# Tuning a minibinder against a fungal N-terminal domain-containing protein

Our target was a fungal N-terminal domain-containing protein from leotiomyceta.

Target sequence: MVVPAFGFSVGDFIAAIELCAKVGKSLRTVGGASDDYQHVAIELEGLQLALARLQALEPTESNVSQVNAIRGMALACRLPLQEFLTKIQTYESQMGPWAASSLKGAGKKAKWAVFITQDVQKLRGMVSAKVWSINLLLATHAS

Starting binder sequence: SGKLSIDEAKLILRNAKIFKDYLKDKLKEAEDDDDDDDEVKQYKALIKLIDKIIKVLEKMIKNGGGDDSDDDEKEFKKYAKKALKFPFSLLQ

A model of the two together, with the target as the first chain:
């Protein structure tokens, strides 16, 4: 059950899932063989599944407070995911079809690679913590 | 709900390893800050618990989930419930 004053709706979960998918797609477009990119892309697929299962979960009398807390914590992923998506899309637009063939484009690519790596590492931590909490809740849920 | 599938166990296992690495980084940060002895203890305890969960999940996956997996699943749920009691500040 979602209390409207807290803003937890099916639409909130759908929007979060869509945002995970957009970030994951952008990571695959601009990522390389980086372990951090691979970990985050995989974890974002896990987060999409976890969010869908968390939205569909029927709380019990014994865990309703915990389920509500984890739903709110999980949906907090939207802000950092949107911020990251904005950065990645900016990188994509600056690295258009001709950027890799010029000296200025090579310099911008190196600078963005440093910035994106730092943001990817931070995003990996946030995503992994939320997937962990959701999956543990789901795995311990008793009907 | 109820029984953990092999695919679900594999996803949780992969996530646990990634989250453990993240927690090790957070533990180093907490150890460098002399004012957070309680936080250091909580990070160490959670990492140990995640290691136990990893071992149980690896056992469940190796056995295919079809034999006497009820004991392993019960053990997993026991450790998972303990892990969920840690403060959300550690789970961010």

All structures and outcomes here were computed rather than measured, each effect coming from a comparison of predicted interfaces.

## Trial 1: S1D/G2F

With S1D/G2F, the binder's predicted affinity fell sharply. Both positions lay in its opening loop, where S1 had only grazed target A142 and G2 had made no lasting contact. The variant could not be placed on the target with confidence, and such sparse contacts did not explain why. The starting design remained the parent sequence.

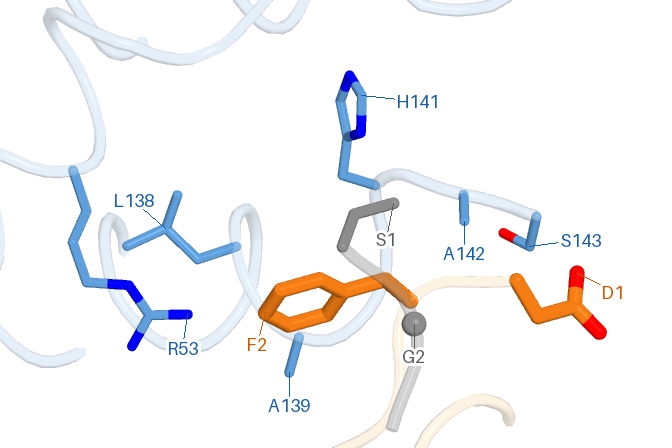
S1D/G2F near target R53, A139 and A142, with old side chains in gray, new ones in orange and target residues in blue. These views use one predicted model apiece and draw its polar contacts as dashes; only those that persist from model to model count as bonds in the text.

## Trial 2: E73Y

Once E73Y was made, the binder was expected to grip the target far more tightly than the parent sequence did. The glutamate, on binder helix 3, had lacked a steady partner. The tyrosine hydrogen-bonded to the backbone of target A139, and binder A80 came to rest against target L136. The long, rigid side chain may have anchored this part of the helix. E73Y was carried forward.

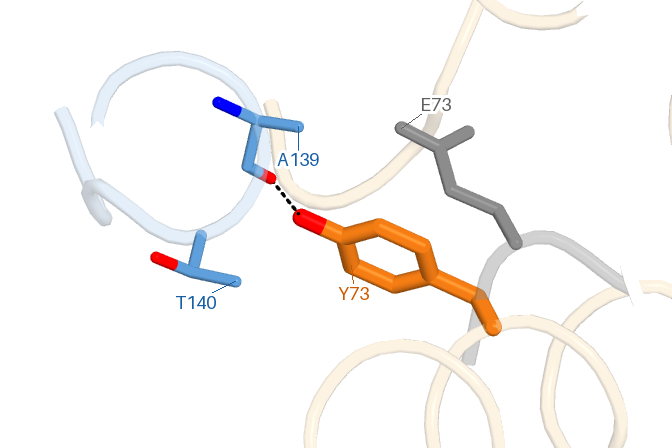
E73Y beside target A139 and T140.

## Trial 3: L84F

The L84F variant's computed affinity decreased steeply. Further along binder helix 3, L84 had nestled against target S133, L136 and L137. With phenylalanine, no reliable bound arrangement emerged. Both side chains are hydrophobic, so the likely problem was shape: a broad, flat ring in a space that suited leucine. The leucine stayed.

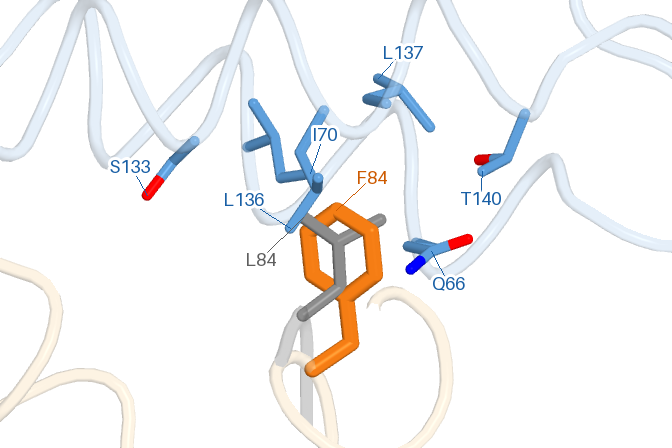
L84F with target S133, L136, L137 and T140.

## Trial 4: I12L

Compared with the parent sequence, I12L was predicted to reduce affinity. On binder helix 1, I12 had brushed target N135, L136 and A139. Leucine sat more firmly on N135, but binder N15 lost its hydrogen bonds to the backbone of target S128 and W132, and binder L91 left target A129. The local gain apparently cost more elsewhere, and the substitution was dropped.

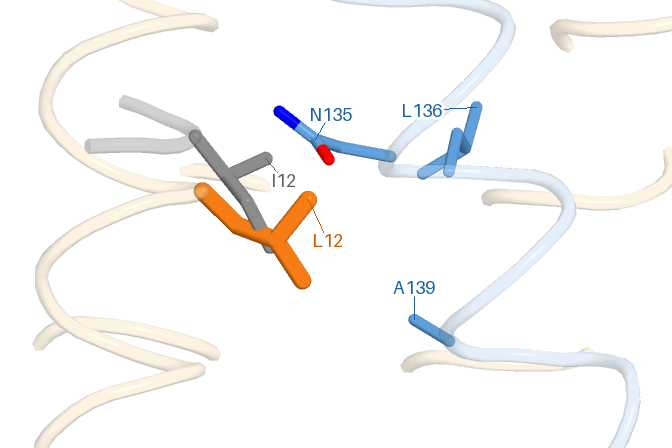
I12L facing target N135, L136 and A139.

## Trial 5: N15L

N15L sent modelled binding up relative to the parent sequence. This helix 1 asparagine had hydrogen-bonded to the backbone of target S128 and W132 and leaned on V131 and W132. Leucine gave up those bonds and lay across target I42, E43, V131 and N135. Nearby, binder L11 met target G46, and binder R14 gained contact with target I42 and a salt bridge to E45, although binder F88 left target I70.

So hydrogen bonds could be traded away at a profit, probably because helix 1 now engaged both helical stretches of the target more fully. N15L joined the parent sequence.

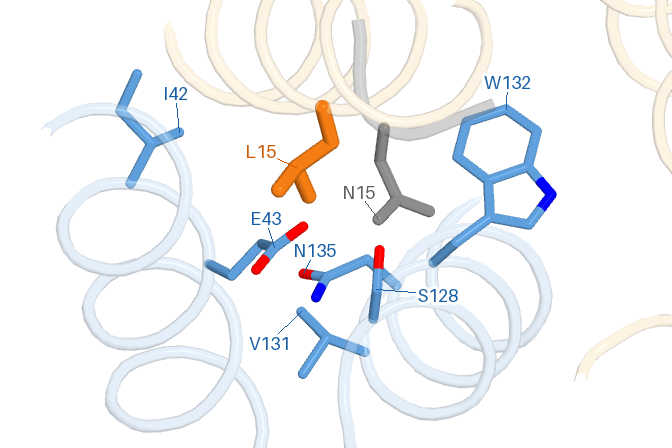
N15L among target I42, E43, S128, V131, W132 and N135.

## Trial 6: A16S/L91F

Carrying A16S/L91F, the binder was improved in predicted binding. On helix 1, A16 had rested against target W132, and serine, only slightly larger, hydrogen-bonded to it. In the binder's closing loop, F91 lost the contact that L91 had made with target A129. Binder I12 also settled onto target N135, while binder I53 left W132. The new hydrogen bond was a plausible source of the gain, but neither substitution was made alone. Both were kept.

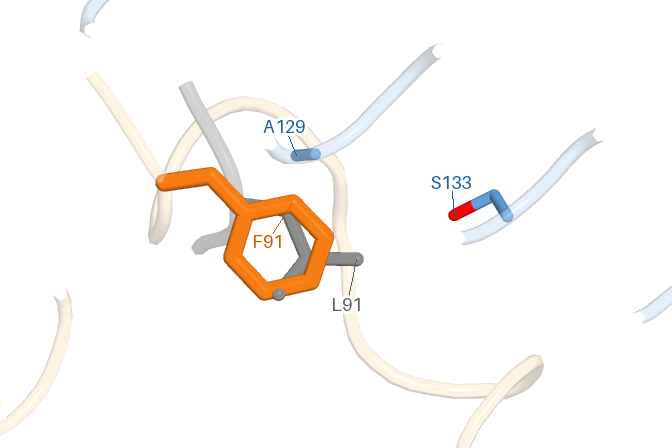
L91F near target A129 and S133.

## Trial 7: F76K/F91I

With F76K/F91I, computed affinity fell a long way. On binder helix 3, F76 had covered target L136 and A139, whereas lysine scarcely reached A139. In the loop, I91 only skimmed target A129 and S133. Binder I53 regained target W132, but the binder lost R14's salt bridge, Y73's hydrogen bond and F88's contact with target S133. Replacing a ring with a charge over a hydrophobic patch seemed the likelier cause, though the pairing left that open. Neither substitution was retained.

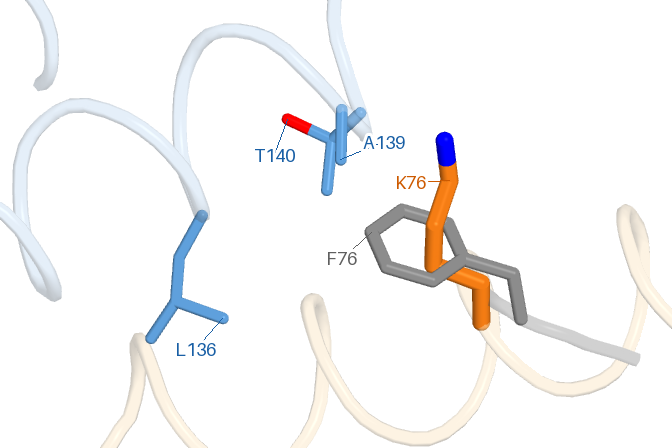
F76K opposite target L136, A139 and T140.

## Trial 8: K81H

Once K81H was made, the binder was expected to hold the target about as tightly as before. The helix 3 lysine had made no consistent contact, while histidine lay against target T140. An added contact, then, did not necessarily bring a predicted benefit, and the parent sequence stood.

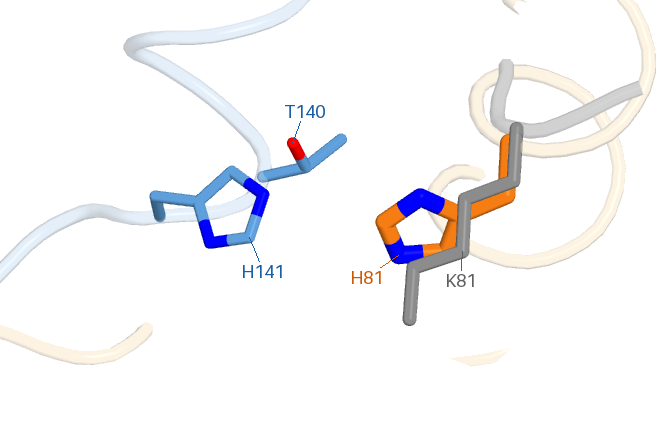
K81H next to target T140 and H141.

## Trial 9: D21H/K77N

The D21H/K77N variant's modelled affinity was roughly maintained. On binder helix 1, histidine turned a glancing contact with target H39 into a fuller one. On helix 3, asparagine touched target T140 as lysine had, which suggested that this contact needed no positive charge. The pair was not adopted.

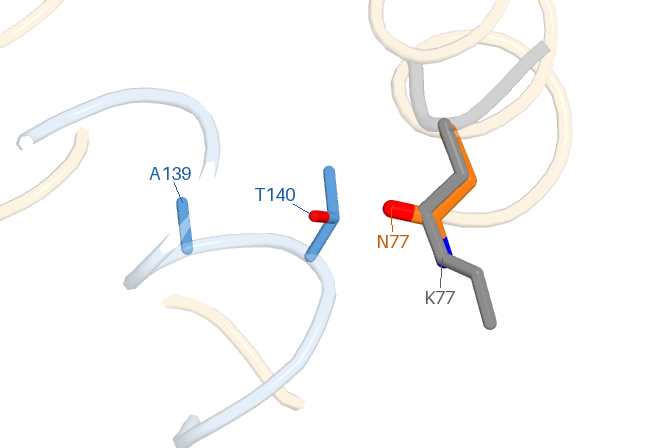
K77N alongside target A139 and T140.

## Trial 10: E39L

E39L was predicted to preserve affinity at about the level of the parent sequence. At this position on binder helix 2, neither glutamate nor leucine engaged the target, which was presumably why exchanging a charge for a hydrophobic group mattered so little. The glutamate remained.

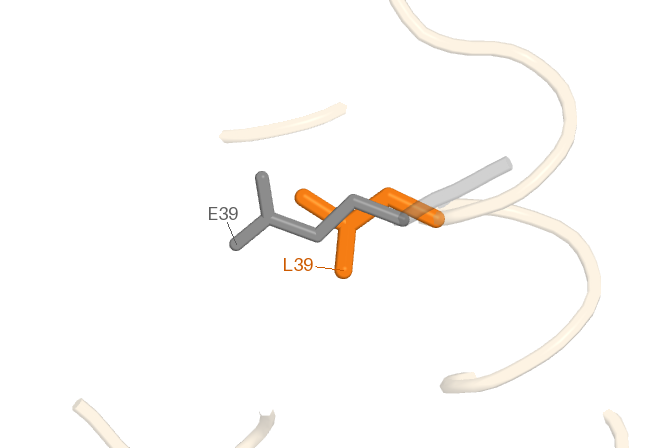
E39L on the binder, with no target residue near enough to be drawn.

## Trial 11: I12Y

I12Y brought computed binding down against the parent sequence. Like isoleucine, tyrosine touched target N135, and it also reached A139 and hydrogen-bonded to R53. However, binder L15 lost target V131, and binder F76 lost target L136. As with leucine here, a local gain came with losses elsewhere, hinting that isoleucine's shape let its neighbours sit well. I12 was retained.

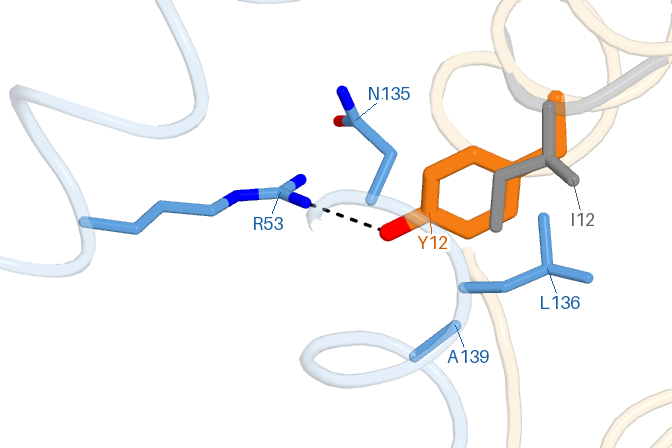
I12Y with target R53, N135, L136 and A139.

## Trial 12: F19L/I50V

Carrying F19L/I50V, the binder was impaired in predicted binding. On helix 1, F19 had spanned target S128, A129 and W132, while leucine reached only W132. On helix 2, valine kept isoleucine's contact with that tryptophan. Binder I18 also lost target E43, and binder Y22 lost target G125. The contacts pointed toward the missing ring, although a cost from I50V could not be excluded. The pair was set aside.

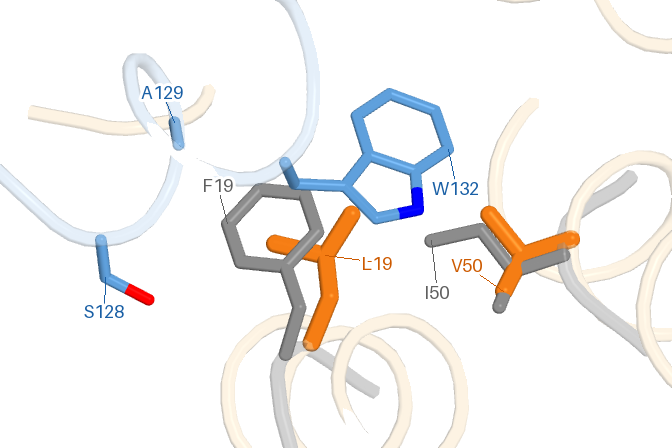
F19L/I50V around target S128, A129 and W132.

## Trial 13: L15V/F19T

With L15V/F19T, modelled affinity fell. Both helix 1 side chains shrank, and the binder shifted on the target. V15 touched target S128, V131 and W132, giving up I42, E43 and N135. T19 still met target A129 and W132 and hydrogen-bonded to the backbone of S128 and A129.

Binder R14 switched its salt bridge from target E45 to E43 and came near the like-charged target R124, against which binder I18 now lay. Binder L4 and L11 lost target A139 and L49, respectively. The larger side chains had perhaps held the helix in a more favorable position, and they stayed.

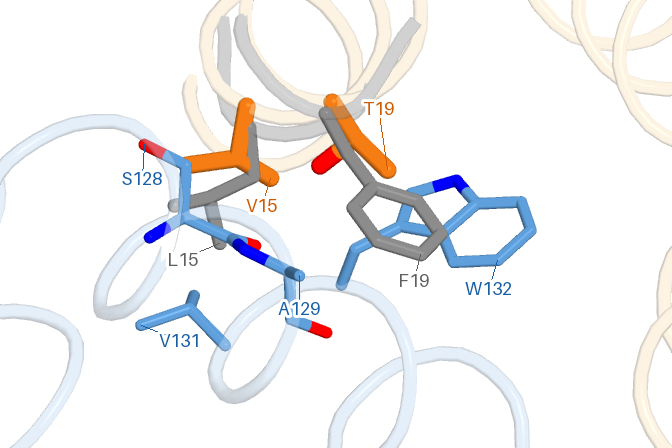
L15V/F19T with target S128, A129, V131 and W132, the old binder laid onto the new pose.

## Trial 14: I18L

Once I18L was made, the binder was expected to grip more loosely than the parent sequence did. On helix 1, I18 had fitted against target H39, I42 and E43 while its backbone hydrogen-bonded to target R124. Leucine kept everything except the E43 contact. Since the two residues are isomers, the position of the branch probably mattered. I18L was not carried forward.

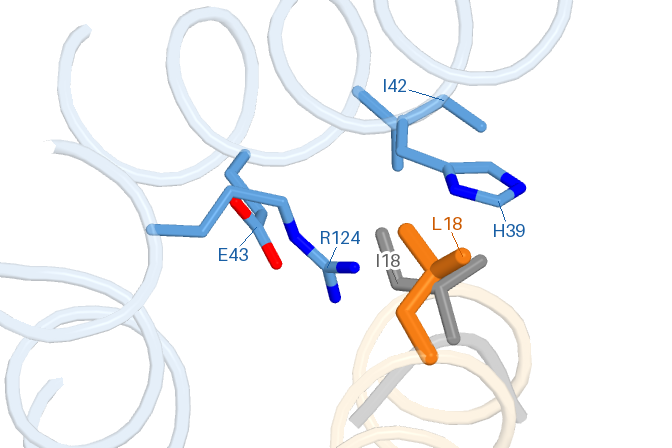
I18L beside target H39, I42, E43 and R124.

## Trial 15: Y22D/K85S

The Y22D/K85S variant's predicted affinity was essentially maintained. On binder helix 1, Y22 had lain over target R124 and G125. Aspartate formed a salt bridge with R124 but also approached the negative target E43. Position 85, on helix 3, made no stable contact either way. Binder F91 gained target W132, while binder I18, F19 and F88 lost target E43, S128 and S133, respectively. Gains and losses may have cancelled, and the parent sequence was unchanged.

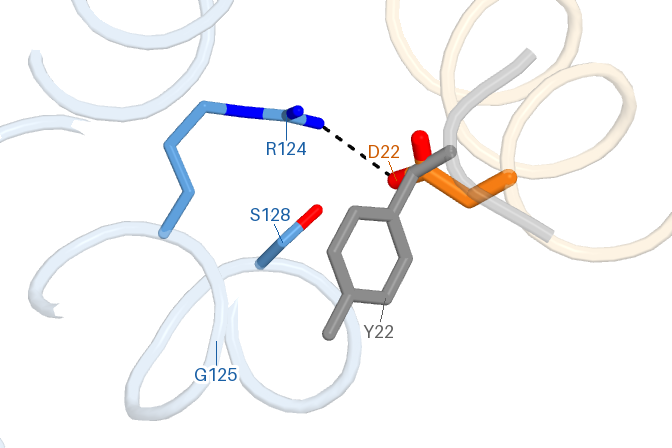
Y22D near target R124, G125 and S128.

## Trial 16: S16I

Compared with the parent sequence, S16I was predicted to reduce affinity greatly. Serine's hydrogen bond to target W132 vanished, and isoleucine found no steady contact in its place. Binder L11 also lost target G46, and binder R14 lost its salt bridge to target E45. Alanine had fitted here without that hydrogen bond, so isoleucine's branched bulk was probably part of the trouble. Serine stayed.

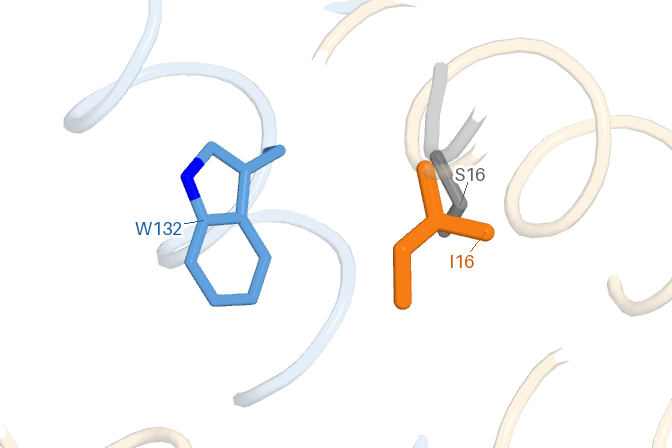
S16I next to target W132.

## Trial 17: I18K/Y22N

I18K/Y22N drove computed binding far below that of the parent sequence. Of isoleucine's contacts, lysine kept only target H39, losing I42, E43 and the backbone bond to R124. Asparagine exchanged tyrosine's packing for hydrogen bonds to target R124 and S128, and binder L15 lost target E43. The new polar contacts seemingly could not make up for the losses along helix 1, though the two effects could not be separated. Both substitutions were discarded.

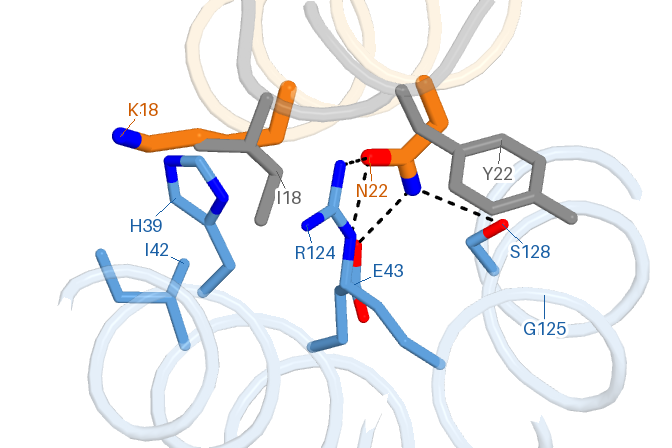
I18K/Y22N among target H39, I42, E43, R124, G125 and S128.

## Trial 18: K3R/L4M

Carrying K3R/L4M, the binder was about unchanged in modelled binding. In its opening loop, arginine just reached target A142, where lysine had lacked a partner, and methionine touched target A139 more lightly than leucine had. These peripheral contacts appeared to tolerate conservative exchanges. The parent sequence was kept.

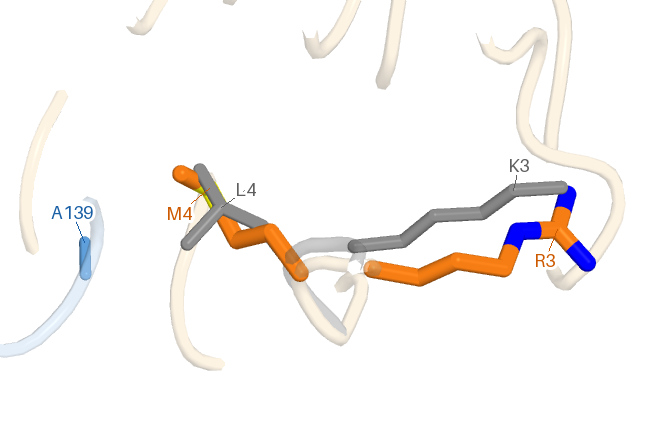
K3R/L4M near target A139.

## Trial 19: I18H

With I18H, predicted affinity fell sharply. Histidine still met target H39 and I42, kept the backbone bond to R124, and even added a hydrogen bond to H39. Like leucine and lysine, it lost target E43. That alone did not explain so large a drop, but a flat, polar ring may have suited this spot less than a branched hydrocarbon did. I18 remained.

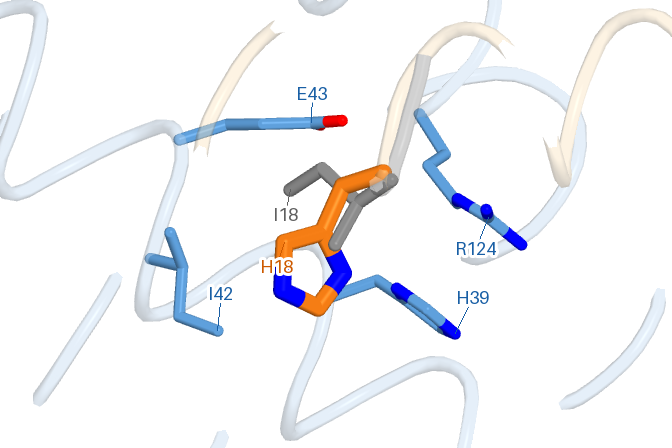
I18H with target H39, I42, E43 and R124.

## What this target wanted from a binder

The best design overall came from trial 6. It carried N15L/A16S/E73Y/L91F and was predicted to bind far better than the starting design.

Final binder sequence: SGKLSIDEAKLILRLSKIFKDYLKDKLKEAEDDDDDDDEVKQYKALIKLIDKIIKVLEKMIKNGGGDDSDDDYKEFKKYAKKALKFPFSLFQ

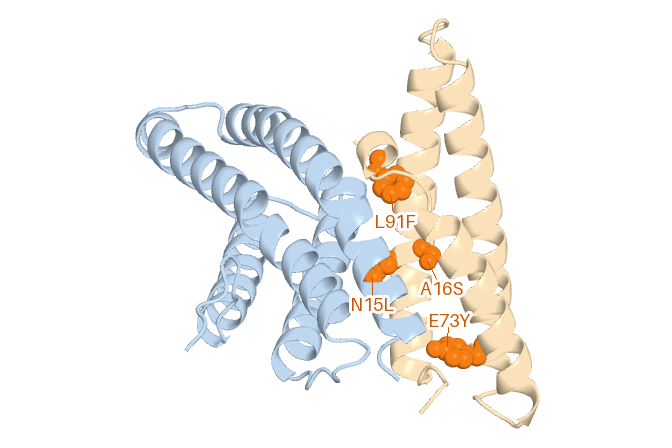
The whole final complex, with the target in pale blue, the binder in pale orange and the side chains that differ from the start as orange spheres.

The predictions favored an interface carried mainly by binder helices 1 and 3. On helix 1, they favored leucine at 15 to bridge target I42 and V131, a small residue such as serine at 16 beside target W132, and isoleucine at both 12 and 18, where even leucine fared worse. An aromatic ring at 19 also appeared useful, although it was only ever replaced alongside another residue. Binder E8 and R14 added salt bridges to target R53 and E45, but neither was varied.

On helix 3, the predictions favored tyrosine at 73, reaching the backbone of target A139, and leucine at 84 against target L136 and L137. They probably also favored a large hydrophobic residue at 76. Binder positions 3, 4, 21, 22, 39, 77, 81 and 85 tolerated the substitutions tried.

The predictions argued against extra bulk at binder positions 12, 16 and 84, polar side chains at 18, and shrinking 15 and 19 together. The pair that put a charge at 76 also fared badly, as did S1D/G2F, for unclear reasons. Above all, they favored side chains that fitted without displacing their neighbours, since a new hydrogen bond often failed to make up for lost packing.